Minibinder mutations against a bacterial heme-binding protein

The target was a bacterial heme-binding protein, or possibly one domain of it, with this sequence: MALETPQYEVTSKHDGFEVRCYSEMIIATTSVRSDYRGSTSSGFRRIANYIFGGNDKEMKIAMTAPVIADCPSEGLEAYNISFVMPREHSLTDLPKSNTENVSIQKETLGEIAVYAFGGWATESRSKSYQKKFATLLQQNNIETCGGFMVAQFNAPYVISMFRKNELMVRIKR

The starting design was a three-helix minibinder of 74 residues: SDEEMKERMMHGLYNIMIFMLQRDKQHVEKNGESSGEVKALLKDLMDIMKEFAEKNGVSEELVEIFEKELKEIL

Folding the sequences together gives this model.
Amino acid sequence: MALETPQYEVTSKHDGFEVRCYSEMIIATTSVRSDYRGSTSSGFRRIANYIFGGNDKEMKIAMTAPVIADCPSEGLEAYNISFVMPREHSLTDLPKSNTENVSIQKETLGEIAVYAFGGWATESRSKSYQKKFATLLQQNNIETCGGFMVAQFNAPYVISMFRKNELMVRIKR
Amino acid sequence: SDEEMKERMMHGLYNIMIFMLQRDKQHVEKNGESSGEVKALLKDLMDIMKEFAEKNGVSEELVEIFEKELKEIL
Repeated sequence: MALETPQYEVTSKHDGFEVRCYSEMIIATTSVRSDYRGSTSSGFRRIANYIFGGNDKEMKIAMTAPVIADCPSEGLEAYNISFVMPREHSLTDLPKSNTENVSIQKETLGEIAVYAFGGWATESRSKSYQKKFATLLQQNNIETCGGFMVAQFNAPYVISMFRKNELMVRIKR
Repeated sequence: SDEEMKERMMHGLYNIMIFMLQRDKQHVEKNGESSGEVKALLKDLMDIMKEFAEKNGVSEELVEIFEKELKEIL
């Protein structure tokens, strides 16, 4: 019953976080508005439609965990959310969405620093943990590139304090 | 199996809805309830789940559990 999760190897461990190398994956990405208004808020509907057969092959797709999204930041009007396709699929066998604004792409994340935290991944908590994570990265002389992302695993039947979330950021070698 | 696939699809949709609620949590803490747009979107997604379950013979008990968990968060 558990959802599939991305494969990775741990390349280094630090106090409070680790660095992982993720296997190549295929992601479905769409943009949503921070305030959930208009066509951007329908990005959730577009993803749901895609996995339920609203695509050019009428393919039903088993989803994985986690949901990955840009971390909240001040003044950000929209953010990307990404869903990892099951490993059994190749880019060529996955269908195209029937709607615009859902991209299906191969992604090679490379080395990613990961900071795990529990509880609700609210905007304020995510920002707070991002600040702490950034400090830890600096203390360990790890340079990053790109923005922070949050991965929410959202297993059903789990009380809030045992929820699993991860902050993720690409690192520079 | 086909039944496991259908259940994973429904769990994926549940995951999406929980993600939305977690991002909306600050609004709820300030205003006492989810925004009307989040509520409308959640209803739409629940309707998709219910229709899928009905058409495909997926247990209504699973849908009811997810709906109950979502309402407890709202």

The target's site combined a helix bearing Arg37, Phe44 and Phe52, a hydrophobic strand surface around Val67 and Ile81, and loops carrying Trp120, Asn154 and Pro156. The binder laid its first helix across this site, with its second against the target's helix and its third beside the loops. All structures and outcomes here were computed, and none was measured in an assay. Each variant was made from, and compared with, the best design up to that point, called the working design.

Introduced into the binder, Tyr14Phe gave a lower predicted affinity. Tyr14, in the first helix, had rested against the target's Pro156, and the variant could not be placed reliably on the target. Phenylalanine keeps the ring and lacks only the hydroxyl, which suggested a role for that group, although the starting contacts did not show one.

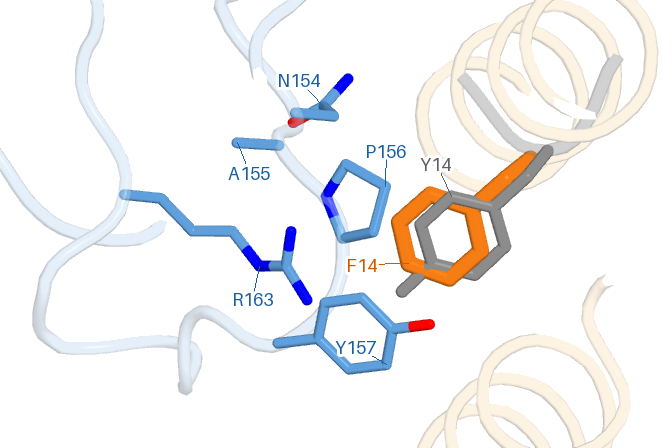
Tyr14Phe near the target's Asn154, Pro156 and Arg163, with the old side chain gray, the new one orange and target residues blue. Dashes in these pictures mark polar contacts in a single prediction; the text follows the consensus of the predictions, so the two can differ.

Asn15Gln seemed to leave predicted affinity about where it was. Asn15, in the first helix, had touched the target's Val67 and hydrogen-bonded to its Asn154. The longer glutamine kept Val67, reached the target's Leu3 and Ala65, and hydrogen-bonded to the Thr64 backbone, while its own backbone bonded to Asn154. One polar arrangement apparently substituted for another, and Asn15 stayed.

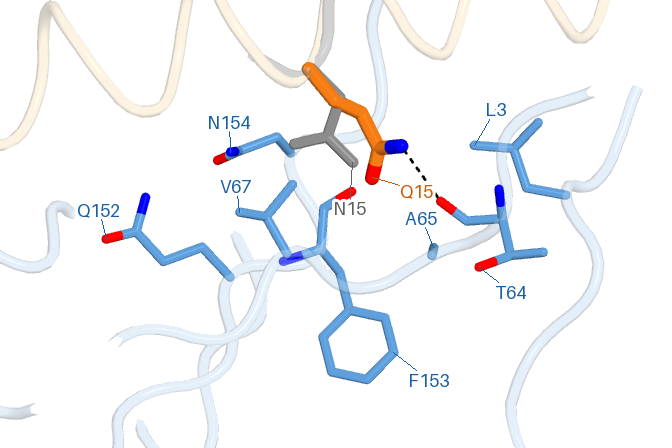
Asn15Gln among the target's Leu3, Thr64, Ala65, Val67 and Asn154.

The Tyr14Val variant was predicted to bind much worse. Valine removed the ring that had met the target's Pro156, and no dependable pose emerged. The loss exceeded that with phenylalanine, suggesting that both ring and hydroxyl contributed, though valine's poor fit to helices may have added to it.

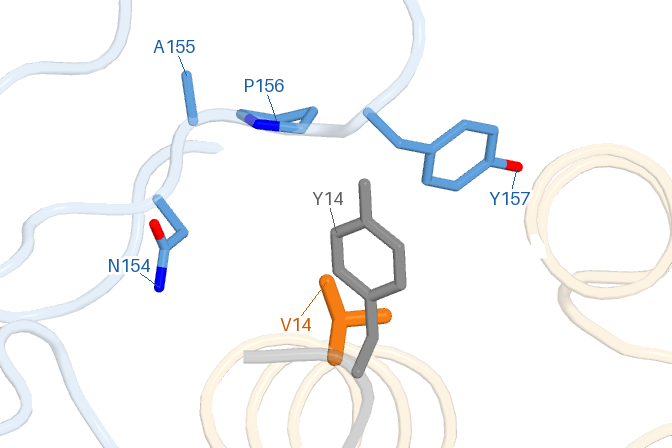
Tyr14Val beside the target's Asn154, Ala155, Pro156 and Tyr157.

If tested, Met10Leu with Gly12Ala would be expected to come out far behind the working design. In the first helix, Met10 had made no consistent contact and Gly12 had only grazed the target's Met63. The variant's position on the target was uncertain. An added methyl may have crowded a close approach at position 12, but the effects of the two mutations could not be separated.

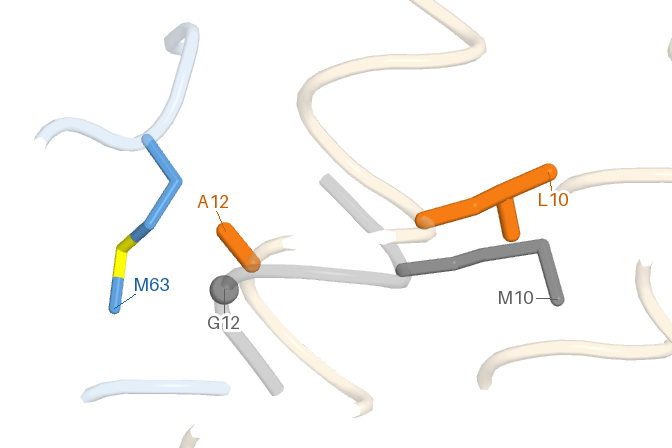
Met10Leu and Gly12Ala, with the target's Met63.

With Met9Val and Ile16Val, modelled affinity fell sharply. Met9 had lain against the target's Phe52 and Lys60, and Ile16 against its Phe44 and Phe83. Both mutations shortened hydrophobic side chains on the binding face of the first helix, plausibly leaving gaps, and no convincing complex formed in the model.

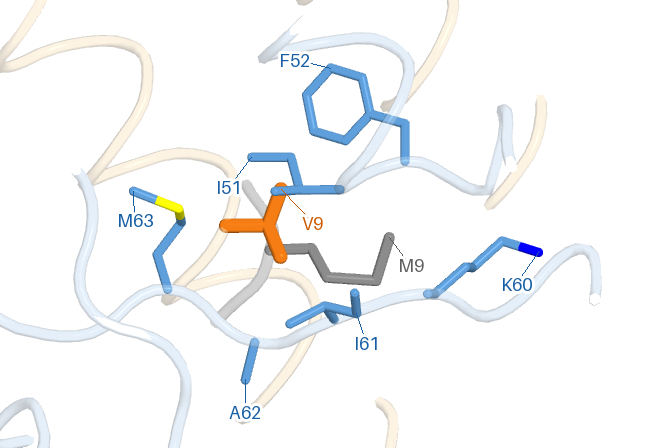
Met9Val near the target's Ile51, Phe52, Lys60 and Ala62.

The variant carrying Gln26Met and Leu62Asp lost much of its predicted strength. Gln26, in the first helix, had just brushed the target's Glu123, and Leu62, in the third, its Tyr157. Such marginal contacts did not explain why the pose became unreliable. A charge in place of leucine might have unsettled the binder's own packing.

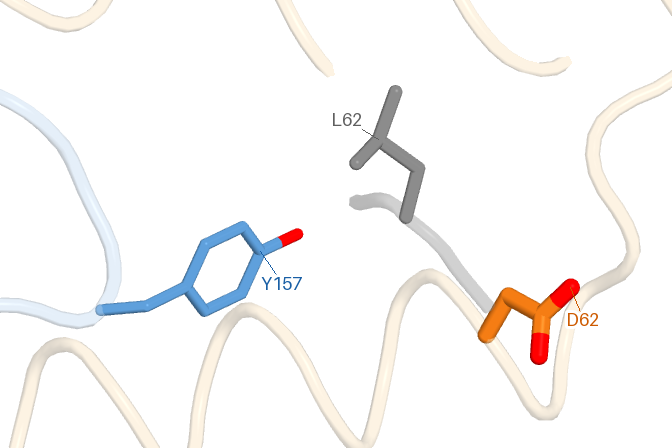
Leu62Asp beside the target's Tyr157, with the variant laid onto the earlier design's pose.

Introducing Phe19Asn severely compromised predicted affinity. Phe19, midway along the first helix, had filled a pocket lined by the target's Phe44, Val67, Ala69, Tyr79, Ile81 and Gln152. The variant had no trustworthy pose, probably because a small polar amide is a poor occupant of such a greasy hollow.

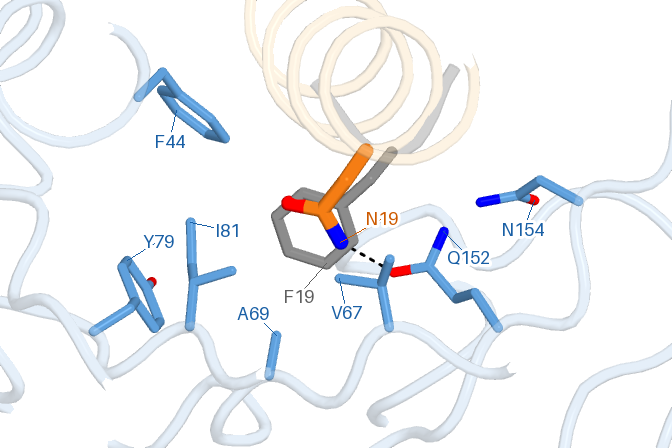
Phe19Asn among the target's Phe44, Val67, Ala69, Tyr79, Ile81 and Gln152.

Phe19Leu appeared to leave computed affinity lower. Its placement was also uncertain, but the penalty was smaller than with asparagine. Leucine presumably preserved the hydrophobic character the pocket favored while filling it less well than phenylalanine in this design.

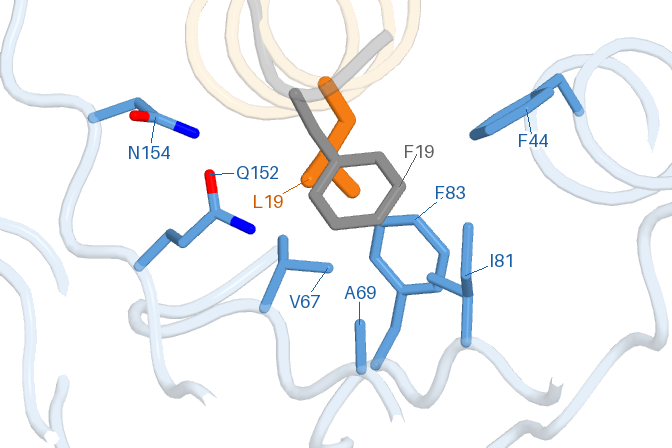
Phe19Leu near the target's Phe44, Val67, Ile81 and Phe83.

The variant combining Arg8Met and Phe19Ile was predicted to bind far worse. Arg8, early in the first helix, had lain along the target's Leu3 and Ala62. The pair removed a charge there and the ring from the pocket, and the binder found no settled position. Either mutation, or both, could have been responsible.

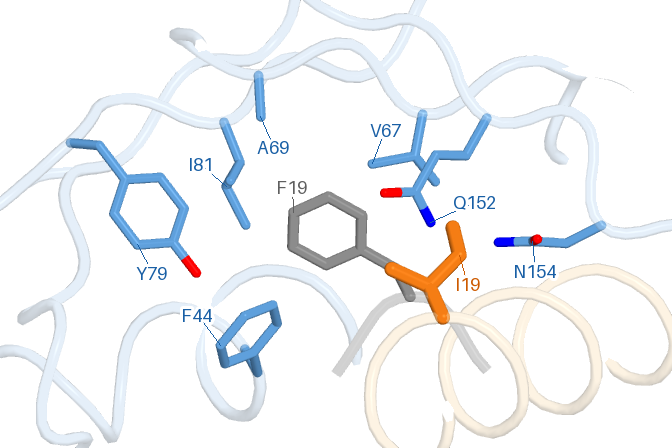
Phe19Ile among the target's Phe44, Val67, Tyr79 and Ile81, with the variant laid onto the earlier design's pose.

In a test, Gln22Met would be expected to trail the working design by a wide margin. Gln22, in the first helix, had touched the target's Trp120 and hydrogen-bonded to Asn154 and the Ala121 backbone. Methionine has a similar reach but no amide, so the loss of a reliable pose suggested that this spot needed a polar partner.

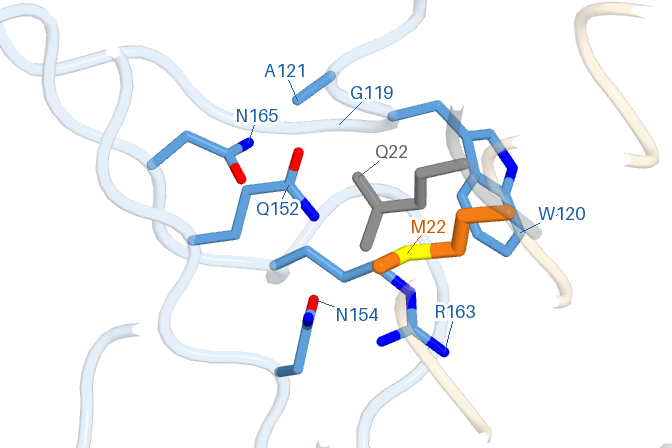
Gln22Met near the target's Trp120, Ala121 and Asn154, with the variant laid onto the earlier design's pose.

With Met9Ile and Glu37Arg, predicted affinity was greatly lowered. Met9 had reached the target's Phe52 and Lys60, while Glu37, in the second helix, had met Tyr36 and Arg37 and hydrogen-bonded to the Arg37 backbone. The variant could not be docked with confidence. Placing an arginine beside the target's arginine may have caused repulsion, and branched isoleucine may have lacked methionine's reach.

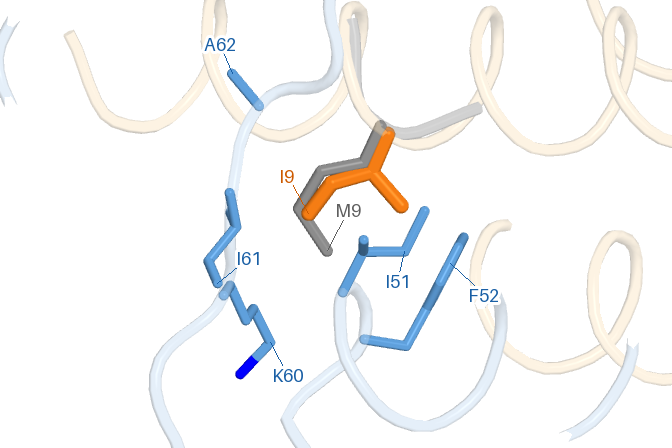
Met9Ile near the target's Ile51, Phe52 and Lys60, with the variant laid onto the earlier design's pose.

The modelled interaction of the Arg23Asn variant lost strength. Arg23 had extended from the first helix along the target's Pro72 and Tyr79 and hydrogen-bonded to the Asp70 backbone. Asparagine was probably too short to do both, and the resulting pose was doubtful.

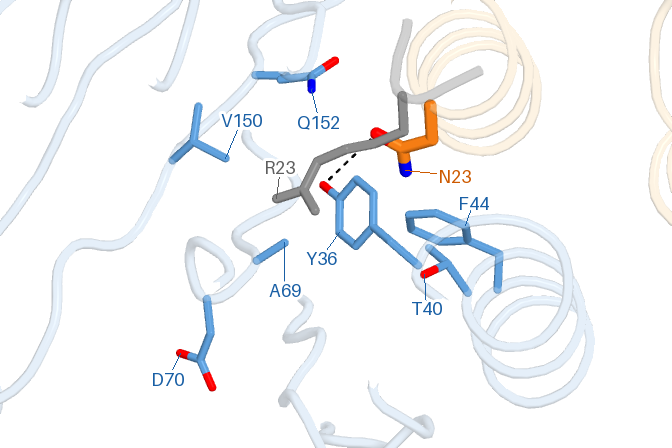
Arg23Asn near the target's Tyr36, Ala69, Asp70 and Gln152.

Introduced together, Ala40Glu and Asn56Tyr greatly improved predicted affinity. Both lay in the second helix, where Ala40 had only skimmed the target's Arg45 and Asn56 had no lasting contact. Glu40 formed a salt bridge with the target's Arg37, and Tyr56 settled against its Phe52. The binder's Met9 and Met10 also gained contacts with the target's Ile51 and Phe52, respectively, although its Gln22 lost the bond to Asn154 and its Phe19 left Phe44. Charge pairing and aromatic packing could each have helped, and both mutations entered the working design.

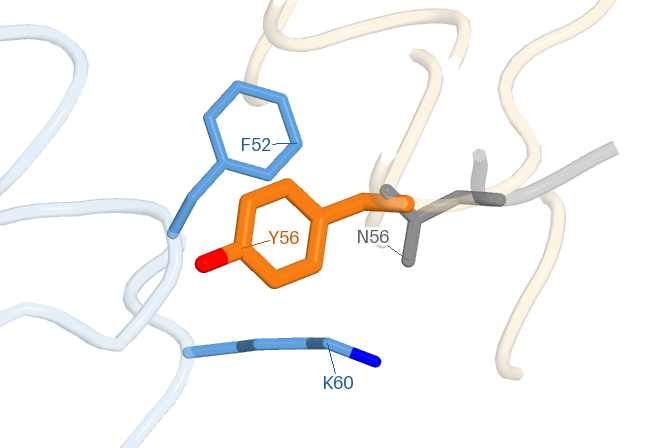
Asn56Tyr beside the target's Phe52 and Lys60, with the old binder laid onto the new pose.

Gln22Phe with Leu45Asp seemed to leave predicted affinity far lower. Phe22 kept the contact with the target's Trp120 and added Thr122, but had no polar group to offer. In the second helix, Leu45 had rested on the target's Phe44, and Asp45 traded this for a hydrogen bond to Ser41. Lost hydrophobic packing was a plausible cause, but so was the nonpolar residue at position 22, given the methionine result.

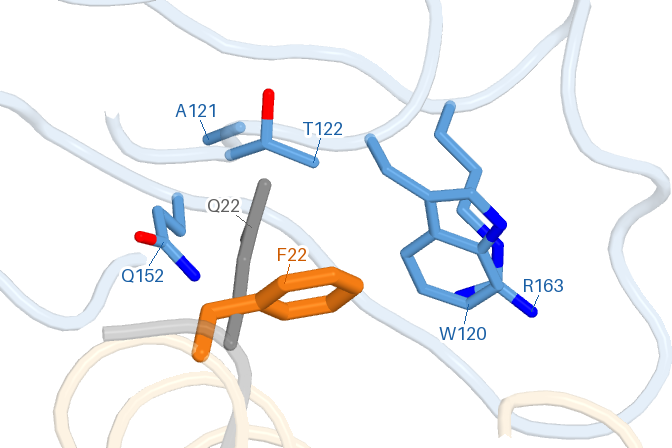
Gln22Phe near the target's Trp120, Ala121 and Thr122.

The Leu45Phe variant was predicted to bind better. Phenylalanine kept leucine's contact with the target's Phe44 and also reached Thr40, probably covering that helix more fully. Elsewhere, the binder's Tyr14 gained a hydrogen bond to the target's Arg163, though that bond had also appeared in the preceding variant and so was no guarantee of a gain. Leu45Phe was carried forward.

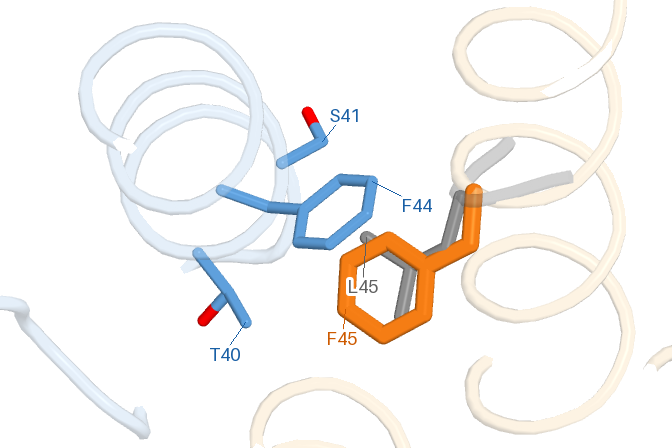
Leu45Phe against the target's Thr40, Ser41 and Phe44.

If tested, Phe19Ile with Asp24Tyr would be expected to come out ahead of the working design. Ile19 kept the target's Val67, Ile81 and Gln152 but gave up Ala69 and Tyr79. Asp24, in the first helix, had hardly reached the target's Ser34, whereas Tyr24 lay against Tyr36 and Arg37, a surface well suited to an aromatic ring. The binder's Ile16 also picked up Val67, and its Gln26 bonded to Glu123. Both mutations were kept. Isoleucine had earlier been part of a predicted loss, with a different partner and background, so it was evidently acceptable here without being shown to help by itself.

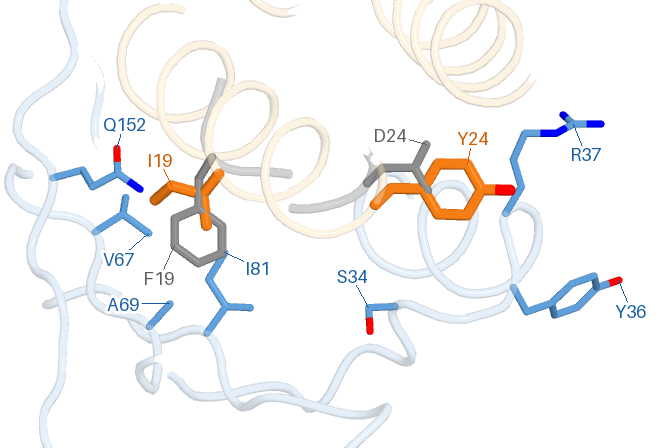
Phe19Ile and Asp24Tyr, with the target's Tyr36, Arg37, Val67, Ile81 and Gln152.

With Lys30Val and Ile73His, computed affinity was neither clearly raised nor lowered. Lys30, in the first helix, had scarcely touched the target's Gly75, and valine made no stable contact. Near the end of the third helix, His73 leaned on the target's Trp120 as isoleucine had. These edge positions seemed tolerant, and neither mutation was adopted.

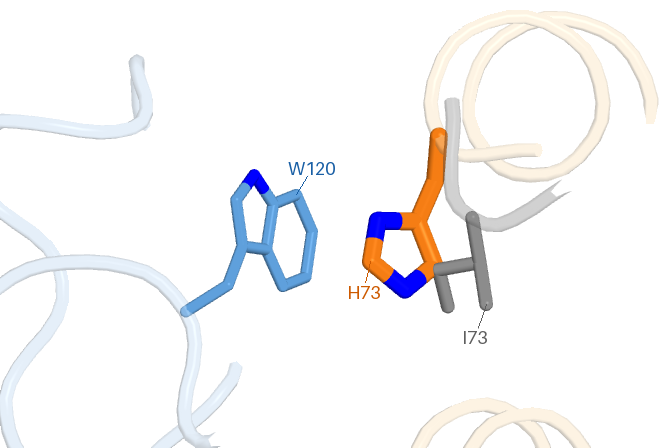
Ile73His beside the target's Trp120.

The variant with Gln26Ser and Phe66Met roughly kept the predicted strength of the working design. Ser26 retained glutamine's hydrogen bond to the target's Glu123 but lost contact with Pro72. In the third helix, Met66 only grazed the target's Pro156, on which phenylalanine had rested. The lost packing apparently mattered little, and the working design stayed unchanged.

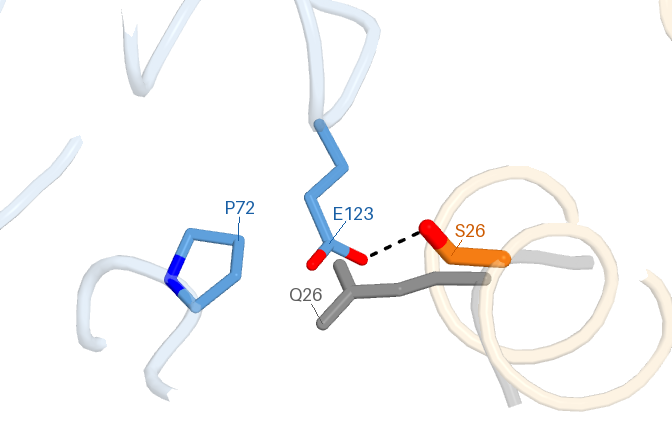
Gln26Ser near the target's Pro72 and Glu123.

The best design overall carried Phe19Ile, Asp24Tyr, Ala40Glu, Leu45Phe and Asn56Tyr. It had a confidently modelled interface and was predicted to bind far better than the start. Its sequence was: SDEEMKERMMHGLYNIMIIMLQRYKQHVEKNGESSGEVKELLKDFMDIMKEFAEKYGVSEELVEIFEKELKEIL

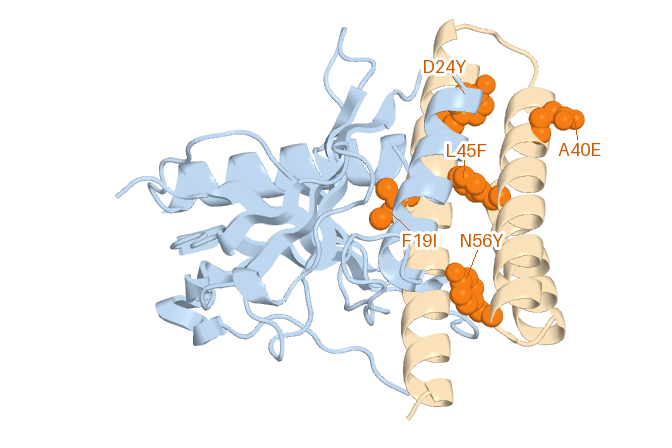
The final complex, with the target pale blue, the binder pale orange and the side chains that differ from the start as orange spheres.

The predictions favored a binder whose first helix carried the center of the interface: tyrosine at 14 by the target's Pro156 and Arg163, an amide at 15 by Asn154, and a sizeable hydrophobic residue at 19 against Val67 and Ile81. They also favored glutamine at 22, which finally bonded to the target's Gln152, and arginine at 23 reaching the Asp70 backbone. Met9 and Ile16 seemed worth keeping, though they were only changed in pairs.

The predicted gains came with fuller coverage of the target's helix. Binder Phe45 against Phe44 was the one gain traced to a single mutation. Tyr24 by the target's Tyr36 and Tyr56 by its Phe52 each belonged to a favorable pair, as did Glu40, which joined the binder's Glu37 and Asp44 around the target's Arg37. Positions 26, 30, 66 and 73 tolerated some change. The predictions argued against a polar residue at 19, a nonpolar one at 22 and trimming Tyr14 or Arg23, and less directly against added bulk at 12, a positive charge at 37, or aspartate at 45 or 62.